The target was the importin N-terminal domain-containing protein of Amphimedon queenslandica.

Target sequence: MSVPWQPEPSALHQIVQLLKESQHSNNETQRTVHERLQTLNQFPDFNSYLAYVMVHLKSEDEPTRSVAGLILKNNVREYYLSFPDQVKSYVKEQCLSAIGDASALIRA

Starting minibinder: MKTKKVKKVEKKAKEIKKKYIAKFKELAKKKASDKEVKKKMDEADDEFDKLYDEYADPDNPEEAKQILSVTDFGMMKAGLQAFVDIERLS

Predicted starting complex, target first:
């Protein structure tokens, strides 16, 4: 029986700060953020972090959650078959659970 | 502070969201094409735009801003698109 994936707090904090920085209009800052995101995209569980931010930071900054969702959507379209199995499962479950803000609305 | 109008729009927006979640779950189940998904996304966008247009009063910009906030569909679109893509790839 596998333990459900959970974010490491230090890594989560760094990713959230990077996503917030990505919302700045400064071209030089945007380039630096893009390069860091590309580097993070090489780590096997990066997309699990994006899914976590999109779904579980509901009381946080909606633009930050939206950026996480957009990046995740693009990565799923292009790389989903290459995700490790645990990441595939987590991302699929959390995308259904982003629908799940809406599922909580359905149940209520 | 939310007005009665804003609360009414919020309730209507929740009903639209619920309807489209069900529709996107069906699209995912049948592994719908990009064309079908885009068409359904456009339909959802149009419904939210119409809801905003029906209730937003340009003479009351603070209330209109609240109405825009409760009719926003963007974050849900990303999750729904990813979910349908996952089912198509699986």
């Amino acid at each position: 029986m596998s333990v459900p994936w959970q974010p490491e707090p230090s890594a989560l904090h760094q990713i959230v700060q990077l996503l917030k920085e990505s919302q700045h209009s400064n071209n030089e800052t945007q380039r630096t953020v893009h390069e860091r995101l590309q580097t993070l995209n090489q780590f096997p569980d990066f997309n699990s972090y994006l899914a976590y931010v999109m779904v579980h930071l509901k009381s946080e900054d909606e633009p930050t959650r939206s950026v996480a969702g957009l990046i995740l959507k693009n990565n799923v379209r292009e790389y989903y078959l290459s995700f490790p199995d645990q990441v595939k499962s987590y991302v699929k479950e959390q995308c259904l659970s982003a629908i799940g803000d809406a599922s909580a609305l359905i149940r209520a | 502070m939310k007005t009665k109008k804003v609360k009414k729009v919020e309730k209507k927006a929740k009903e639209i969201k619920k309807k489209y979640i069900a529709k996107f779950k069906e699209l995912a189940k049948k592994k719908a094409s990009d064309k079908e998904v885009k068409k359904k996304m456009d339909e959802a966008d149009d419904e939210f735009d119409k809801l905003y247009d029906e209730y937003a009063d340009p003479d009351n910009p603070e209330e209109a801003k609240q109405i825009l906030s409760v009719t926003d569909f963007g974050m849900m679109k990303a999750g729904l698109q990813a979910f349908v893509d996952i089912e198509r790839l699986s």

Nothing here was measured; every structure and every effect on binding was predicted.

The first variant made the binder replacement M75R in helix 4, where methionine had rested against target R65 and S66. Predicted affinity went up sharply, and this variant became the incumbent, the design to build on. The arginine kept those contacts, formed a salt bridge with target E62, and lay against target M54 while hydrogen-bonding to its backbone. These additions probably outweighed the nearby positive charge of R65.

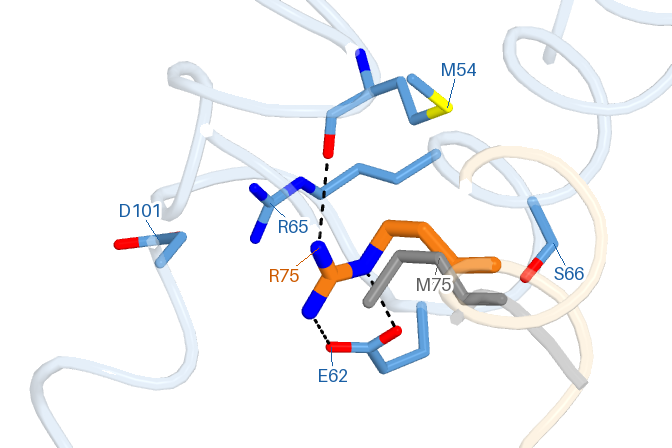
M75R, with the old side chain in gray, the new one in orange, and target M54, E62, R65, S66 and D101 in blue. In every panel, a dashed line is a polar contact in that particular model; only those that persist from model to model count as bonds in the text.

K17E reversed the charge of a helix 1 lysine that touched target L105. Grafting it onto the incumbent left the modelled grip about the same, and it was not kept. The glutamate only grazed target A102, and binder K14 also lost touch with L105, suggesting that these contacts mattered little.

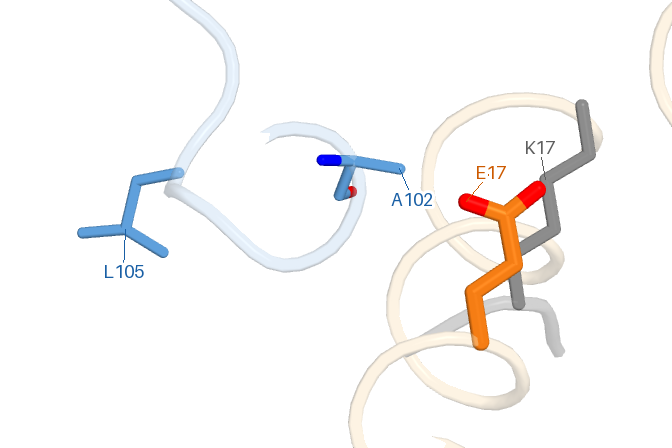
K17E beside target A102 and L105.

L80I altered a helix 4 leucine lying against target I99. The variant was a worse predicted binder than the incumbent. Isoleucine still met I99, but the binder shifted on the target. Branching closer to the backbone may have fitted poorly among the existing neighbours.

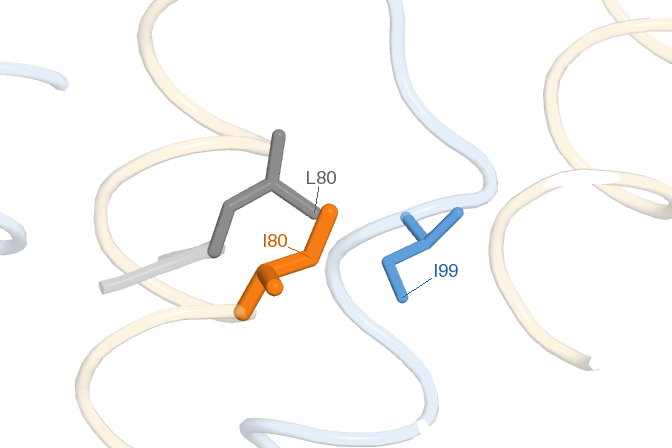
L80I beside target I99.

Q81D replaced a helix 4 glutamine that leaned on target K73. Predicted affinity went down. Aspartate still touched K73 but gained no salt bridge, so its shorter reach or lower helix propensity may have been a cost with nothing in return.

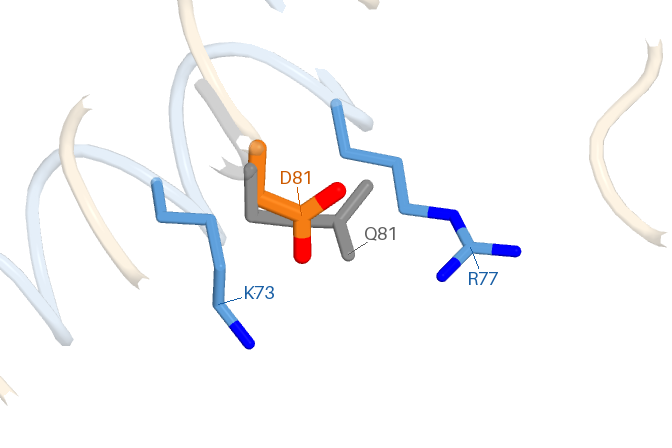
Q81D with target K73 and R77.

R75K exchanged the arginine that engaged target M54, E62, R65 and S66 for another positive residue. The replacement greatly loosened the computed grip, and the binder could not be placed reliably. Charge alone appeared insufficient, perhaps because lysine lacks the broad guanidinium group that lets arginine bond to well-separated partners.

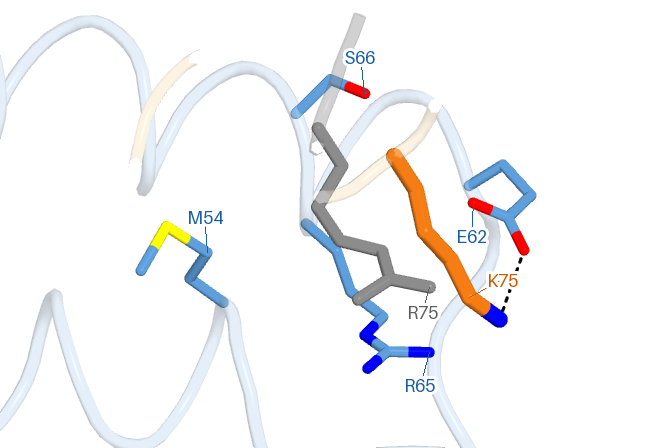
R75K with target M54, E62, R65 and S66.

R75D put an acid in place of the same arginine, the salt-bridge partner of target E62. The variant was predicted to bind far worse than the incumbent. Aspartate touched target S66 but lost the hydrogen bond to target M54 and set a negative charge near E62, probably turning attraction into repulsion.

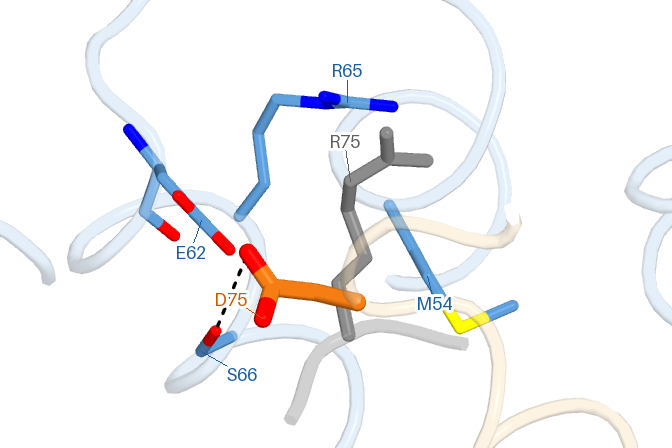
R75D with target M54, E62, R65 and S66.

The next variant paired L80I with F83I in helix 4. Both old residues touched target I99, and the phenylalanine also met target L96. Predicted affinity stayed about the same, and neither replacement was kept. In a shifted pose, binder I80 held on to I99, while binder I83 met target C95, L96 and I99. Since L80I alone had hurt, F83I seemed to compensate for it.

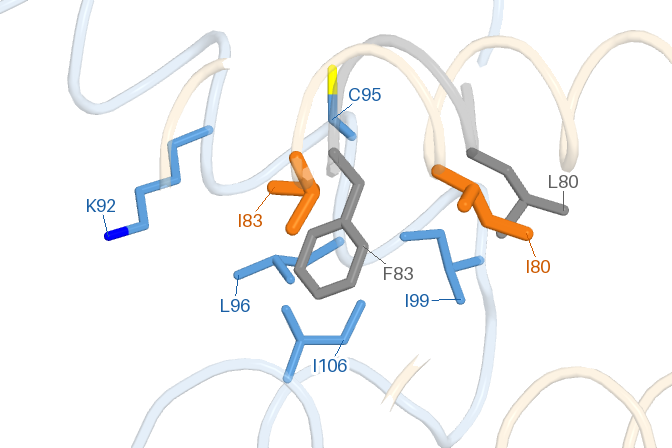
L80I and F83I with target K92, C95, L96, I99 and I106.

I21L and A82L came together. The helix 1 isoleucine had contacted target I99 and A102, while the helix 4 alanine only brushed target K73, V76 and C95. Grafting the pair onto the incumbent greatly loosened its modelled grip. Binder L21 met target I99 and I106, and binder L82 pressed against target M54, L72, K73, V76 and C95. The added contact may have reflected crowding, but this variant could not separate the two replacements.

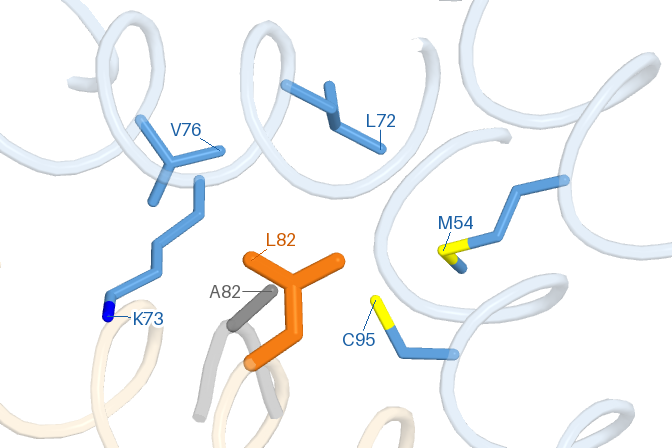
A82L among target M54, L72, K73, V76 and C95.

G74N gave a side chain to a helix 4 glycine in faint contact with target S66. The variant was a better predicted binder and became the incumbent. Asparagine touched S66 just as faintly, so the contacts did not explain the gain.

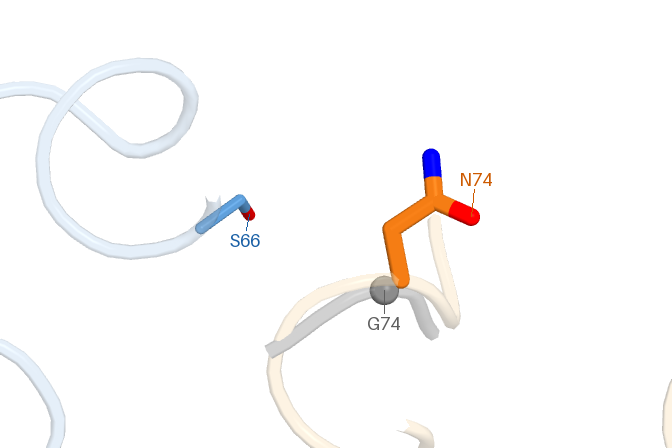
G74N beside target S66.

R75F put an aromatic ring where arginine had bonded to target E62 and the M54 backbone. Predicted affinity fell steeply. Phenylalanine rested only on target R65, and its inability to make either polar bond was the likely cause.

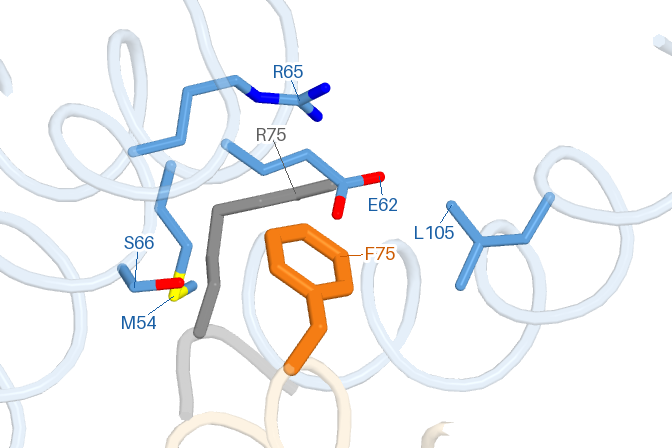
R75F with target M54, E62, R65, S66 and L105.

F83Y added a hydroxyl to the binder ring that lay against target C95, L96 and I99. The computed grip was essentially unchanged, and the incumbent stood. Tyrosine kept only the L96 contact, suggesting some tolerance in how this position was filled.

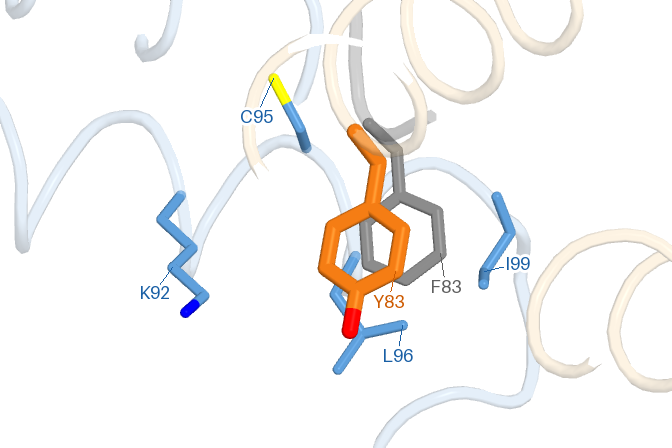
F83Y with target K92, C95, L96 and I99.

I21V trimmed the helix 1 isoleucine that touched target I99 and A102. The variant was predicted to bind about as well as the incumbent and was not kept. Valine reached the same residues, so the missing methyl group seemed dispensable.

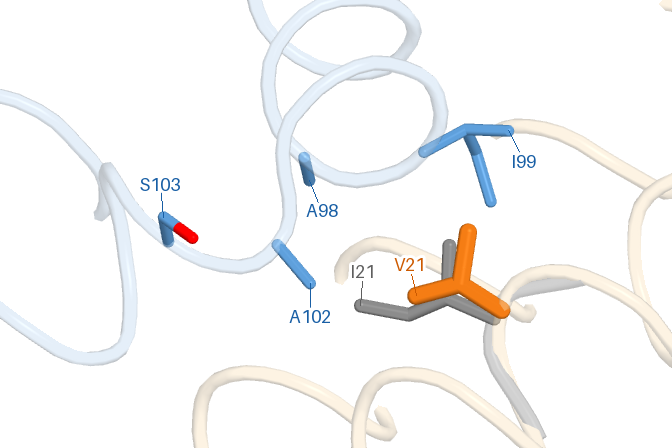
I21V with target A98, I99, A102 and S103.

S90D changed the binder's C-terminal serine, which skimmed target Y80 and K92. Predicted affinity stayed level, and serine remained. Aspartate settled against Y80 and formed a salt bridge with K92, but an ion pair at a presumably mobile chain end may have been worth little.

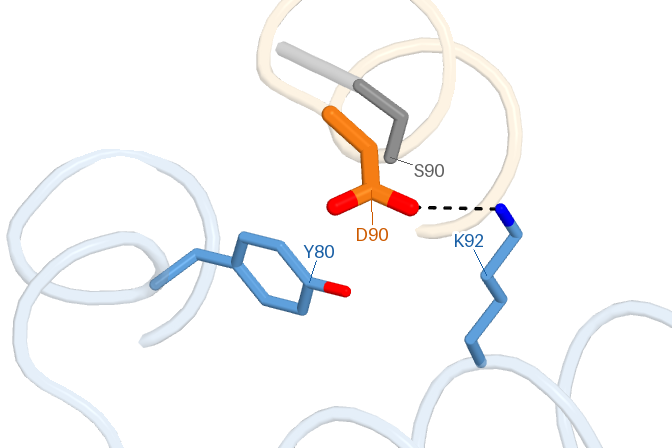
S90D beside target Y80 and K92.

K18T was combined with R75F, replacing a helix 1 lysine that touched target I106 and the arginine bonded to target M54 and E62. Grafting both onto the incumbent greatly weakened its predicted grip. Threonine found no lasting contact, and phenylalanine lay against target M54 and R65 without the polar bonds. R75F alone had already caused a large loss, leaving the effect of K18T unclear.

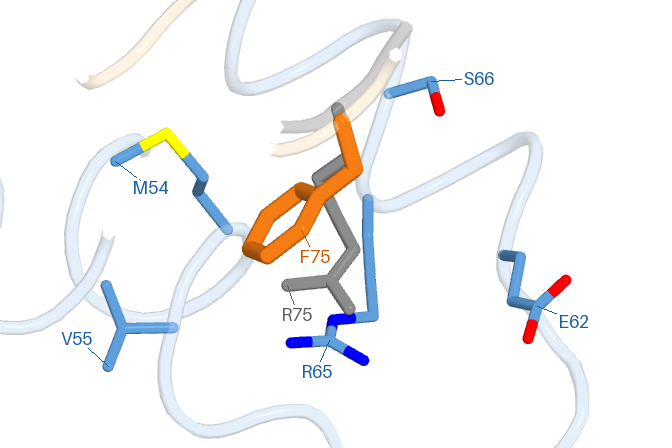
R75F with target M54, V55, E62, R65 and S66.

A82L was then made alone, enlarging the alanine that lightly touched target K73, V76 and C95. The variant was a worse predicted binder than the incumbent. Leucine contacted those residues along with target M54 and L72, but the pose moved, and binder R75 lost its bonds to target M54 and E62. The extra bulk apparently pushed the arginine away from its partners.

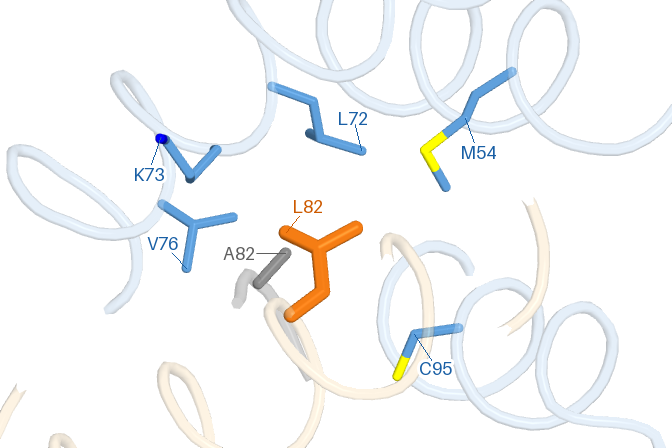
A82L with target M54, L72, K73, V76 and C95.

R75S and L89Y replaced the arginine held by target M54 and E62 and a helix 4 leucine resting on target Y80 and L81. Predicted affinity went down. Serine hydrogen-bonded to E62 but lacked the salt bridge and the M54 contacts. Tyrosine kept the leucine's partners and added a hydrogen bond to the backbone of target R77. Losing the arginine was the likelier cause, though neither replacement was tested alone.

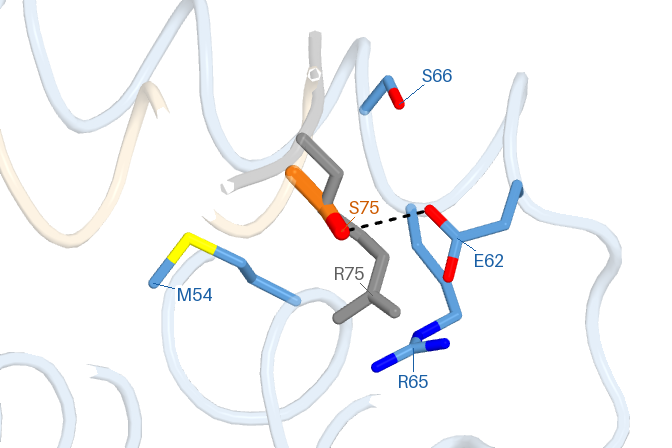
R75S with target M54, E62, R65 and S66.

K25L was paired with F83Y. The helix 1 lysine had touched target I99, and the phenylalanine target C95, L96 and I99. Grafting the pair improved the modelled grip, and both replacements entered the incumbent. Leucine spread across target I99, A102 and I106, while tyrosine kept the ring's contacts and added target K92. F83Y alone had been neutral, so the gain plausibly came from leucine covering this hydrophobic patch, or from the two acting together.

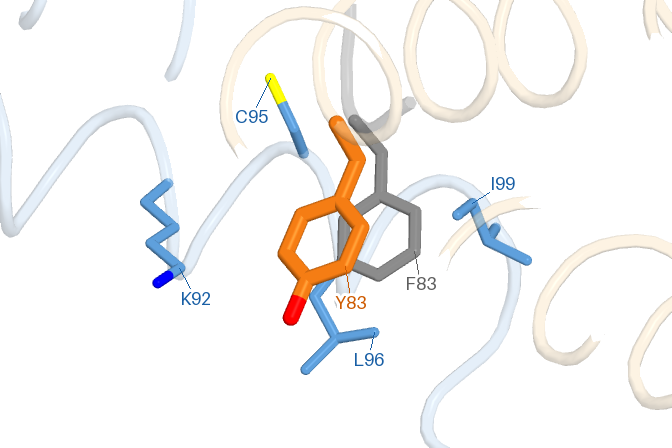
F83Y with target K92, C95, L96 and I99.

S69E replaced a helix 3 serine that just reached target E62. The variant was predicted to bind worse than the incumbent. Glutamate made no stable target contact, and binder Y83 lost touch with target C95. Repulsion was a possible reason, since binder D72 already placed an acid near E62.

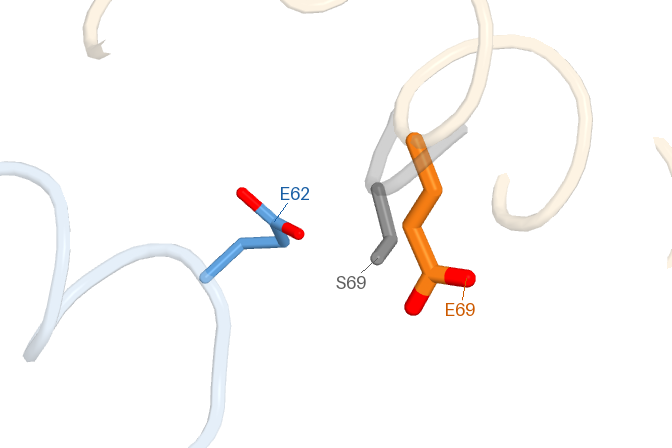
S69E beside target E62.

R75F was applied to the updated incumbent, whose arginine still bonded to target M54 and E62 and lay along target R65. Predicted affinity dropped sharply. The ring touched E62 and R65, but nonpolar contact again seemed no substitute for the salt bridge and hydrogen bond.

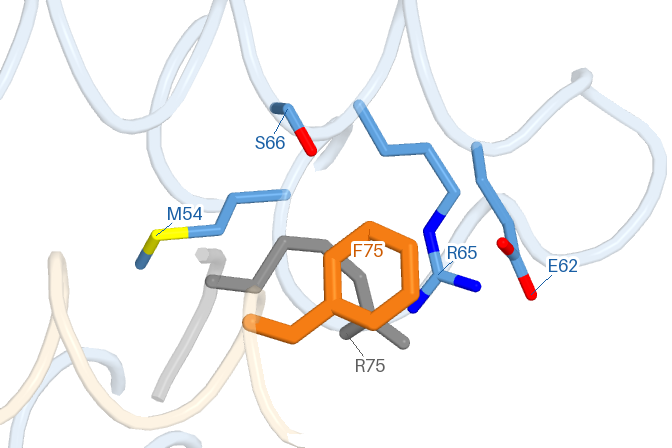
R75F with target M54, E62, R65 and S66.

The best design carried K25L, G74N, M75R and F83Y. It was predicted to bind far better than the starting minibinder, and its interface was modelled with confidence.

Final sequence: MKTKKVKKVEKKAKEIKKKYIAKFLELAKKKASDKEVKKKMDEADDEFDKLYDEYADPDNPEEAKQILSVTDFNRMKAGLQAYVDIERLS

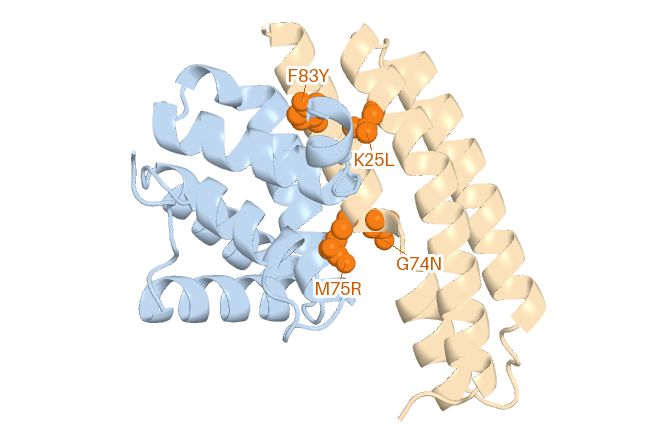
The final complex, with the target in pale blue, the binder in pale orange, and side chains that differ from the start as orange spheres.

Above all, the predictions favored arginine at binder position 75, reaching both target E62 and the backbone of target M54. They also favored nonpolar cover for the target surface from C95 to I106: leucine at binder position 80, and leucine at 25 together with tyrosine at 83. Isoleucine and valine served about equally at 21, and asparagine was preferred to glycine at 74 for no evident reason.

Elsewhere in the modelled interface, binder Q81 lay against target K73, the small binder A78 and A82 sat against target G69 and V76 respectively, and the hydrophobic binder I86 and L89 met target Y80. Salt bridges, never varied here, joined binder D34 and D85 to target R77 and binder E87 to target K92. The predictions argued against giving up binder R75, even for lysine, and against a bulky leucine at 82, glutamate at 69, aspartate at 81, or isoleucine at 80 on its own.